Researcher: How does this antibody Fv sit on its target, a Thoeris anti-defense Tad2 family protein from an unclassified Blautia?

Target: MNIYNAVKQALQEKKVMYRREVAELLGCNIAVVIKPTNSYGCCVIETVRRMEGKWVVEKAGTLWNPTADDLQAEDWTSLE

Starting design: VH: QVQLVQSGAEMKKPGASVKVSCKASGYTYTYYLIHWVRQAPGQGLEWMGWILDYNGTTNYAQKFQDWVTMTRDTSINTAYMELRLRSDDTAVYYCARRVAKKGRTGFDDWGQGTLVTVSS VL: DIQMTQSPSFLSASVGDRVTITCRASQGISNKLAWYQQKPGKAPKLLIYAASNLERGVPSRFGGSGSGTEFTLTISSLQPEDFATYYCQQSYDSTPTFGPGTKVEIK

The predicted pose of the binder on its target:
């Protein structure tokens, strides 16, 4: 889905979103995810690692600065 | 098109550290990994870890977790692998690049390799 | 970690032979497998990605197949420049691992 629909769905479902091609790059145990929010003047980006069947924040969330590629991407997906 | 150029050969003693550089030039993707892979003389390929260019996230092989540090300097497109050396760490150390592109699973660009010799 | 094995470890063949190298993963890895060729003193070169896709510039005599846990690299008609060591590599999880390699030598 495009970024507009990914943000809408993530907010509605209280989920995070990610780029599928970045997930393929990092493998099944590490993800870089975006938390849509209005609370910080921009969305938050986090690195999460799968530990004992659960996703655990490994790198504390920072402010997301999207690239032109991120804005045009069609491979946005929701993550629980 | 993409070139990975590594720093020159090193000769070290056990207990010293080595820092190998890997400079990328040419076309770049927004997201890519720099992997470090070593090969002892006459042996196979051993994956050591990767670093994500975007935010510096690292993932190390368990064997190297307490011995290796991977960093990058995005201003000069250069990745670094620093290893605290033991006597059995003589090997050629390669950097290799994997880009974020749908369906890609391989390291399509490799550095020329850096020989690190550890002798007492 | 996902363990990768290769068979055979060593292979002696003549120019023109059909060569098959197998790779097995300790768990399912979907199609997340690559094949590399390495000649002495050189860095590995990517041949096949996603189990079956030929990298640009790789001769069509190379082919890959398989999914899940078993994969093959085939050279349909071995050429003099194909004498090298071949490695498989999984990238299913975040911790890629290589097979031990298969050395192909001239008979």
């Amino acid at each position: 889905m495009n970024i507009y629909n990914a943000v809408k769905q993530a907010l509605q479902e209280k989920k995070v979103m990610y780029r599928r091609e970045v997930a393929e790059l990092l493998g099944c145990n590490i993800a870089v995810v975006i938390k849509p929010t209005n609370s910080y003047g921009c969305c938050v980006i986090e690195t999460v690692r799968r530990m004992e069947g659960k996703w655990v924040v490994e790198k504390a969330g920072t402010l997301w600065n999207p690239t032109a590629d991120d804005l045009q991407a069609e491979d946005w997906t929701s993550l629980e | 098109q993409v070139q990975l150029v590594q720093s020159g050969a090193e000769m070290k003693k056990p207990g010293a550290s080595v820092k190998v550089s890997c400079k990328a030039s040419g076309y770049t993707y927004t997201y890519y990994l720099i992997h470090w892979v070593r090969q002892a003389p006459g042996q196979g390929l051993e994956w050591m870890g990767w670093i994500l260019d975007y935010n510096g996230t690292t993932n190390y092989a368990q064997k190297f977790q307490d011995w290796v540090t991977m960093t990058r300097d995005t201003s000069i497109n250069t990745a670094y692998m620093e290893l605290r050396l033991r006597s059995d760490d003589t090997a050629v150390y390669y950097c290799a690049r994997r880009v974020a592109k749908k369906g890609r699973t391989g390291f399509d660009d490799w550095g020329q390799g850096t020989l690190v010799t550890v002798s007492s | 970690d996902i363990q990768m094995t290769q068979s055979p470890s060593f292979l002696s063949a003549s120019v023109g032979d059909r060569v098959t190298i197998t790779c097995r993963a300790s768990q399912g890895i979907s199609n997340k497998l690559a094949w590399y060729q390495q000649k002495p003193g050189k860095a590995p070169k990517l041949l096949i990605y996603a189990a079956s896709n030929l990298e640009r510039g790789v001769p069509s005599r190379f082919g890959g197949s398989g999914s899940g846990t078993e994969f093959t690299l085939t050279i349909s008609s071995l050429q003099p420049e194909d004498f090298a060591t071949y490695y498989c590599q999984q990238s299913y999880d975040s911790t890629p691992t290589f097979g031990p390699g298969t050395k192909v030598e001239i008979k």

Modeller: The structures and outcomes here are all computed predictions, judged at the interface rather than measured. Numbering is sequential along each chain; binder residues carry VH or VL, and the rest are the target's.

VH Leu33, Trp50 and Leu52 cover the target's helical Leu25 and Leu26. The second VH loop also hydrogen-bonds to Thr47 and Arg49 on a target strand, while VH Arg98 and VL Ser94 bond to the target's backbone.

Researcher: What happens with VH T57I and VL Y92R?

Modeller: VH Thr57 packs against Thr47 and hydrogen-bonds to it, and VL Tyr92 rests on Cys28. The pair scores about level with the start and is dropped. The isoleucine trades the bond for contact with Lys59, while the arginine only grazes Gly27 and Cys28. Gains and losses may cancel.

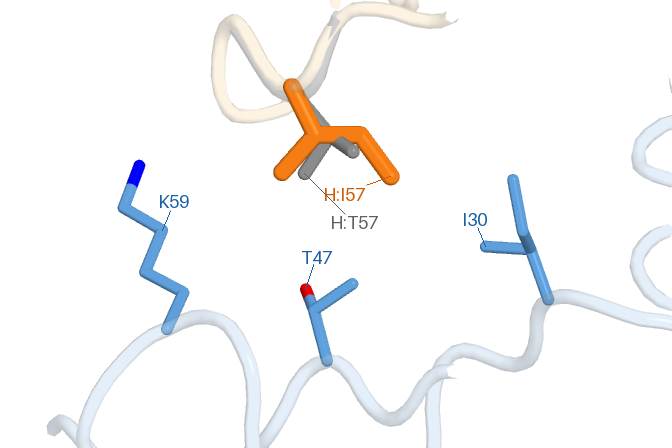
VH T57I, old side chain gray and new orange, with target Ile30, Thr47 and Lys59 in blue. Dashes in these pictures mark polar contacts in a single prediction; only those that persist from model to model count as bonds in the text.

Researcher: And VL P96N?

Modeller: VL Pro96 has no lasting contact with the target. This swap scores above the start and becomes the running best. The asparagine has none either, so contacts don't explain the gain.

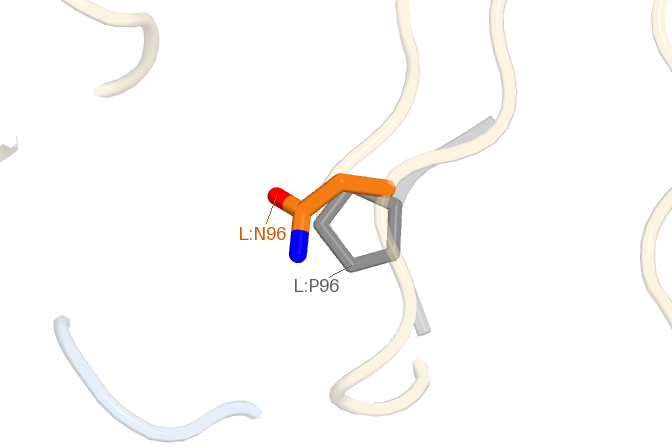
VL P96N, with no target residue near enough to draw.

Researcher: What about VH L52F with VH Y54V?

Modeller: VH Leu52 touches Leu26; VH Tyr54 lies against Ile45 and hydrogen-bonds to Trp64. The step scores above the running best, and both swaps carry forward. The phenylalanine spans Val22, Leu25, Leu26 and Val32, while the valine hardly reaches Ile45. Fuller coverage of that hydrophobic patch is a plausible reason, though this step doesn't separate the swaps.

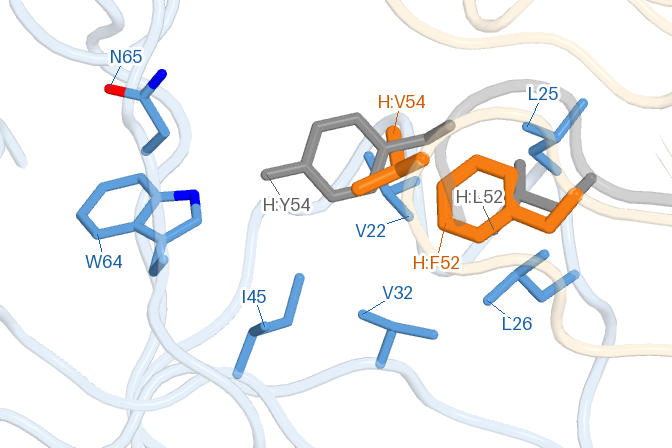
VH L52F and Y54V with target Val22, Leu25, Leu26, Val32, Ile45 and Trp64.

Researcher: How do VH F52L and VH T58I fare together?

Modeller: VH Phe52 covers that patch, and VH Thr58 bonds to Arg49 through its backbone. The result is roughly a tie, so neither is kept. The leucine retreats to Leu26, and VH Asn55 loses a backbone bond to Lys59. The Arg49 bond survives, needing no particular side chain. The contacts leave unclear why the losses cost so little.

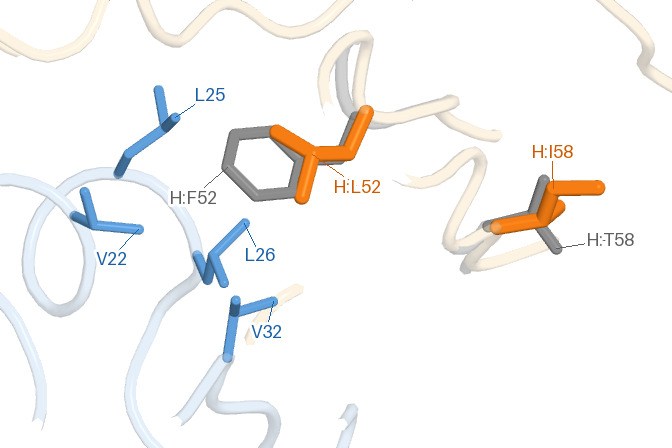
VH F52L and T58I with target Val22, Leu25, Leu26 and Val32.

Researcher: What comes of VH Y31F, VH V54Y and VL T95D?

Modeller: VH Tyr31 touches Val22 and hydrogen-bonds to Asp70, VH Val54 skims Ile45, and VL Thr95 has no stable contact. Together they score above the running best, and all are kept.

Without the hydroxyl, VH Phe31 lies against Arg19, Glu21 and Val22. The restored VH Tyr54 meets Ile45 and bonds to Trp64 and Asp70, while VL Asp95 stays unengaged. VH Asn55 gains Val32 but loses its Lys59 bond, and VH Thr30 leaves Thr67. The rings may divide the work better, one packing and the other satisfying Asp70, but no single swap can be credited.

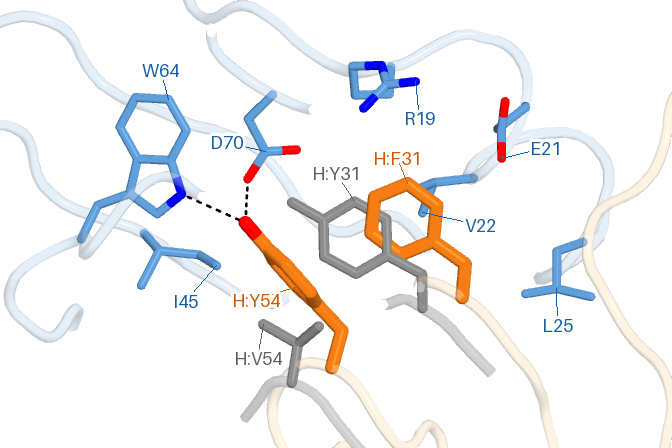
VH Y31F and V54Y with target Arg19, Glu21, Val22, Ile45, Trp64 and Asp70.

Researcher: And F31L, L33D and N55Y, all in VH?

Modeller: VH Phe31 contacts Arg19, Glu21 and Val22, VH Leu33 covers Leu25, and VH Asn55 touches Val32 while bonding to Thr47. This scores far below the running best. The binder can't be placed reliably, so its new contacts are unknown. A carboxylate against Leu25 could be costly, as could a bulky ring at VH 55.

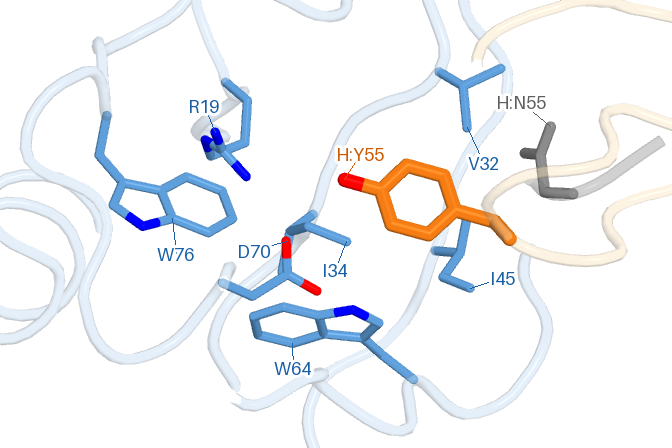
VH N55Y with target Val32, Ile34, Ile45 and Trp64.

Researcher: What about VH F52Y, VH R98P and VL S94E?

Modeller: VH Phe52 sits on the hydrophobic patch, and VH Arg98 touches Leu25 and bonds to Glu24's backbone. VL Ser94 bonds to the backbone of Leu26, Asn29 and Ile30. The combination lands far below the running best.

The tyrosine keeps only Val22 and Val32, and proline, unable to donate a hydrogen bond, loses Glu24. The glutamate bonds to Asn29 and forms a salt bridge with Arg49, but gives up the serine's backbone network. VH Thr30 also loses its bond to Asp69. These losses probably outweigh the new charge pair.

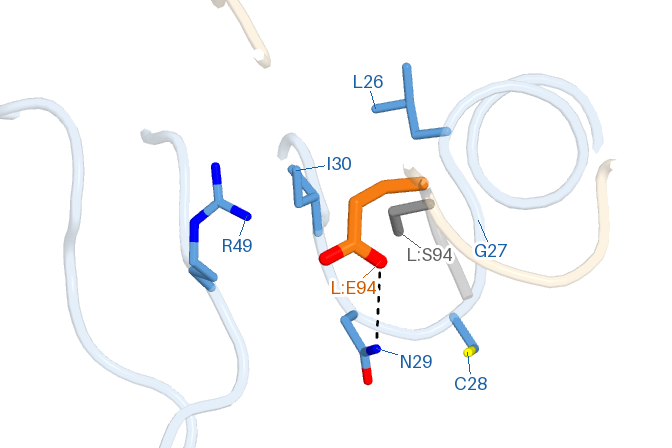
VL S94E with target Leu26, Asn29, Ile30 and Arg49.

Researcher: How does VH F31H with VH F52K do?

Modeller: The old rings both touch Val22 and together cover surface from Arg19 to Val32. The variant scores far below the running best, with no trustworthy placement. Polar replacements, especially a charged lysine, probably suit the valines and leucines here poorly.

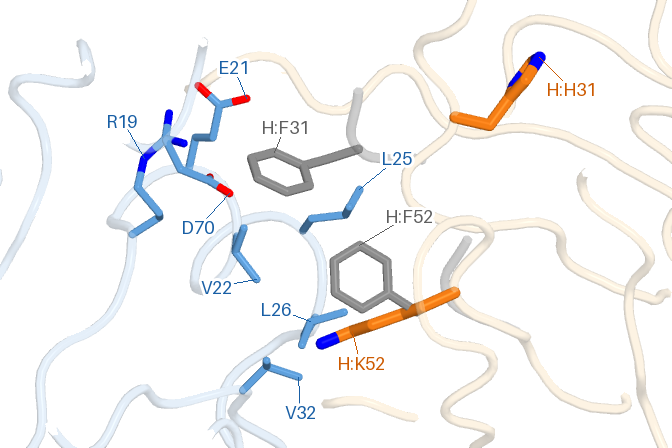
VH F31H and F52K laid onto the earlier design's pose, with target Arg19, Val22, Leu25, Leu26 and Val32.

Researcher: And VH N55L alone?

Modeller: VH Asn55 rests on Val32 and hydrogen-bonds to Thr47. Leucine scores below it. The new side chain contacts Val32 and Ile45 but cannot make the bond; VH Thr30 also loses Asp69, and VH Phe31 loses Arg19. Extra hydrophobic contact apparently doesn't repay those losses.

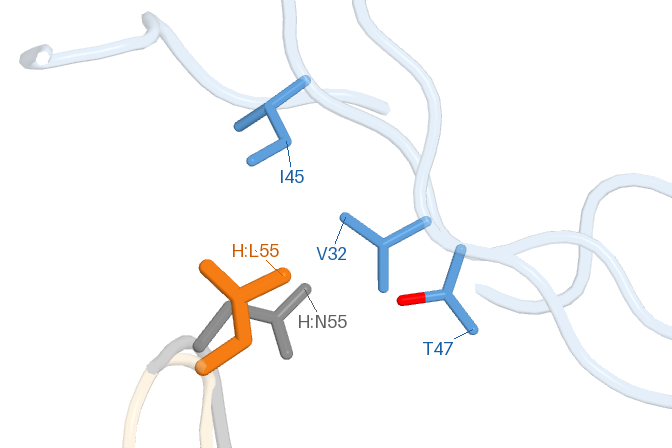
VH N55L with target Val32, Ile45 and Thr47.

Researcher: What if VH N55L comes with VH V99L and VL D93Y?

Modeller: VH Asn55 again starts on Val32 and Thr47, VH Val99 brushes Leu25, and VL Asp93's backbone bonds to Asn29. This step also scores below the running best. VH Leu55 packs as before, VH Leu99 remains marginal, and VL Tyr93 exchanges its bond for contact with Cys28. VL Ser94 gains a backbone bond to Asn29, but the missing bonds from VH 55 to Thr47 and VH Thr30 to Asp69 may matter more.

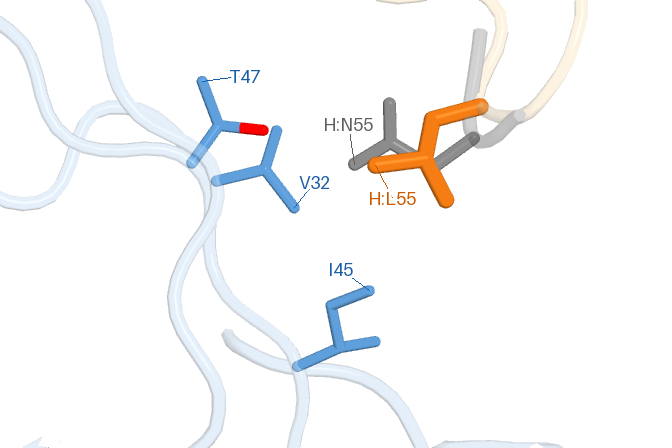
VH N55L beside target Val32, Ile45 and Thr47.

Researcher: What does VH F52L do by itself?

Modeller: VH Phe52 reaches Val22, Leu25, Leu26 and Val32. With leucine, the design scores below the running best. Only Leu26 stays in contact, and VH Thr30, Phe31 and Asn55 lose contacts too. The ring seems to fill the patch and steady its neighbours. The earlier tie included VH T58I and a different background, so the ring's advantage may depend on context.

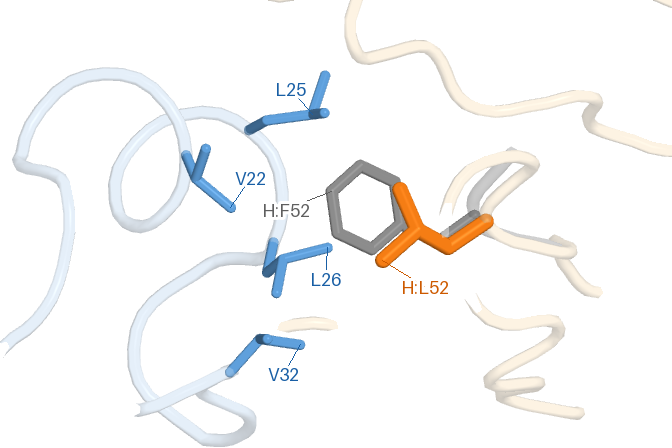
VH F52L with target Val22, Leu25, Leu26 and Val32.

Researcher: And VH F52I with VH N55V?

Modeller: VH Phe52 spans the same patch, with VH Asn55 alongside on Val32 and Thr47. The pair comes in below the running best. The isoleucine holds only Leu26; the valine touches Ile45 and makes a backbone bond to Lys59, but none to Thr47. Despite some gains nearby, these branched side chains probably replace neither the ring's reach nor the amide's bond.

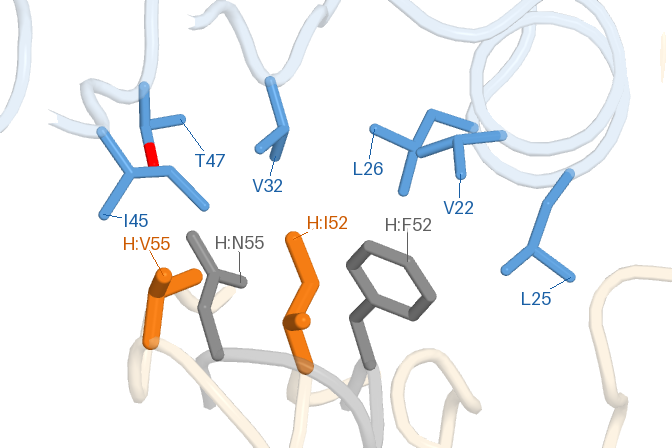
VH F52I and N55V with target Val22, Leu26, Val32, Ile45 and Thr47.

Researcher: What about VH L33Y and VH N59F?

Modeller: VH Leu33 meets Leu25, while VH Asn59 lies on Ile30 and bonds to Arg49. The step scores far below the running best, and no dependable arrangement emerges. The larger rings may crowd the interface, and phenylalanine cannot supply the amide's hydrogen bond.

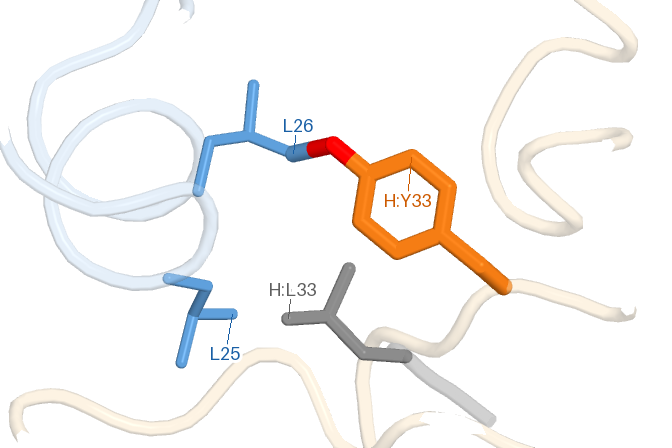
VH L33Y with target Leu25 and Leu26.

Researcher: How do VH F31Y and VL D93G turn out?

Modeller: VH Phe31 contacts Arg19, Glu21 and Val22, and VL Asp93 has its backbone bond to Asn29. The swaps score below the running best. The tyrosine returns to Asp70, keeping Val22 but leaving Arg19 and Glu21. The glycine loses the bond and only skims Gly27 and Cys28. A redirected ring or a floppier loop could be responsible.

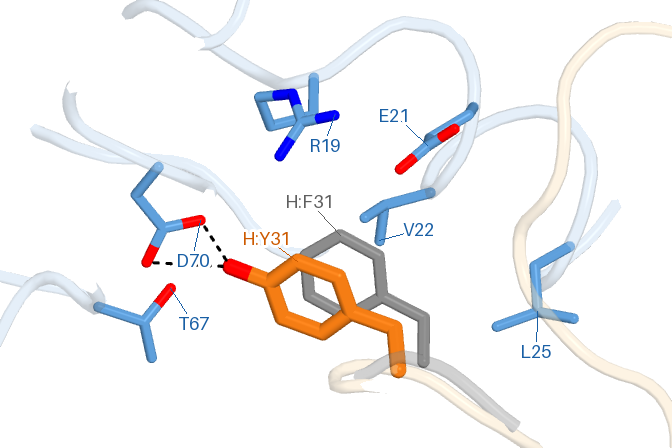
VH F31Y with target Arg19, Glu21, Val22 and Asp70.

Researcher: And VH N55W?

Modeller: VH Asn55 combines contact with Val32 and a bond to Thr47. Tryptophan scores below it. The indole reaches Val32, Ile45, Lys59 and Thr62, and its backbone bonds to Lys59, but the Thr47 bond goes and VH Tyr54 loses Ile45. As with leucine, wider packing seems a poor trade for a well-placed polar group.

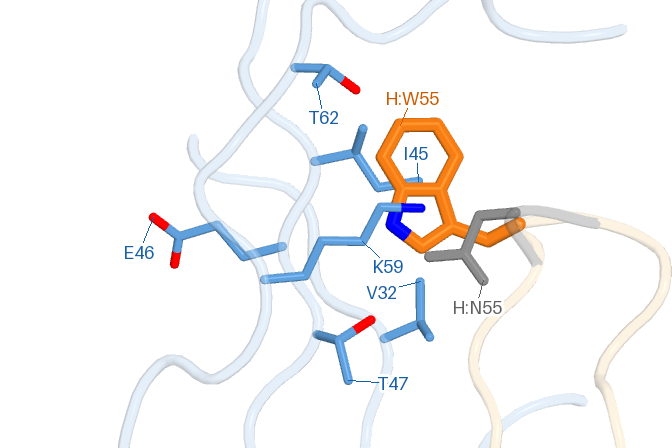
VH N55W with target Val32, Ile45, Thr47, Lys59 and Thr62.

Researcher: Which design is best overall?

Modeller: The one carrying VH Y31F, VH L52F, VL T95D and VL P96N, with VH Tyr54 restored. It scores far above the start, and its interface is confidently predicted.

Final design: VH: QVQLVQSGAEMKKPGASVKVSCKASGYTYTFYLIHWVRQAPGQGLEWMGWIFDYNGTTNYAQKFQDWVTMTRDTSINTAYMELRLRSDDTAVYYCARRVAKKGRTGFDDWGQGTLVTVSS VL: DIQMTQSPSFLSASVGDRVTITCRASQGISNKLAWYQQKPGKAPKLLIYAASNLERGVPSRFGGSGSGTEFTLTISSLQPEDFATYYCQQSYDSDNTFGPGTKVEIK

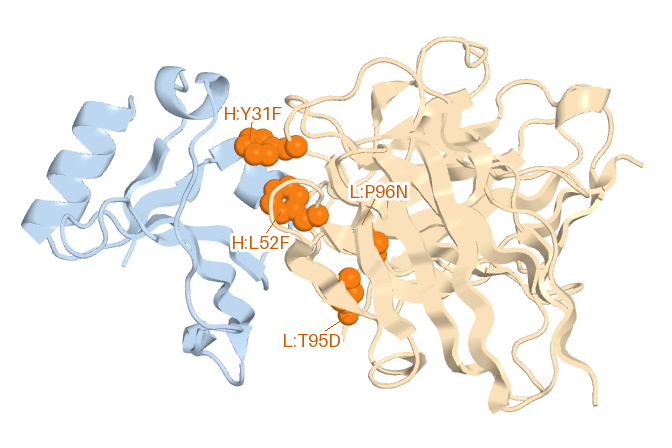
The final complex, target pale blue and binder pale orange, with side chains that differ from the start as orange spheres.

Researcher: So what does this target want from a binder?

Modeller: The predictions favor a hydrophobic centre edged with hydrogen bonds. Phenylalanine at VH 52 covers Val22, Leu25, Leu26 and Val32, flanked by VH Phe31, Leu33 and Trp50. Around it, VH Tyr54 bonds to Trp64 and Asp70, VH Asn55 to Thr47, VH Asn59 to Arg49 and VH Thr30 to Asp69, while VH Arg98 and VL Ser94 hold the target's backbone. Single swaps support VH Phe52, VH Asn55 and, for reasons the contacts don't reveal, VL Asn96; the rest relies on combined swaps or modelled contacts.

The predictions disfavor shrinking VH 52 or trading the amide at VH 55 for hydrophobic bulk. More tentatively, they argue against charges on the hydrophobic patch, large rings at VH 33 and 59, and giving up bonds to the target's backbone, even for a salt bridge.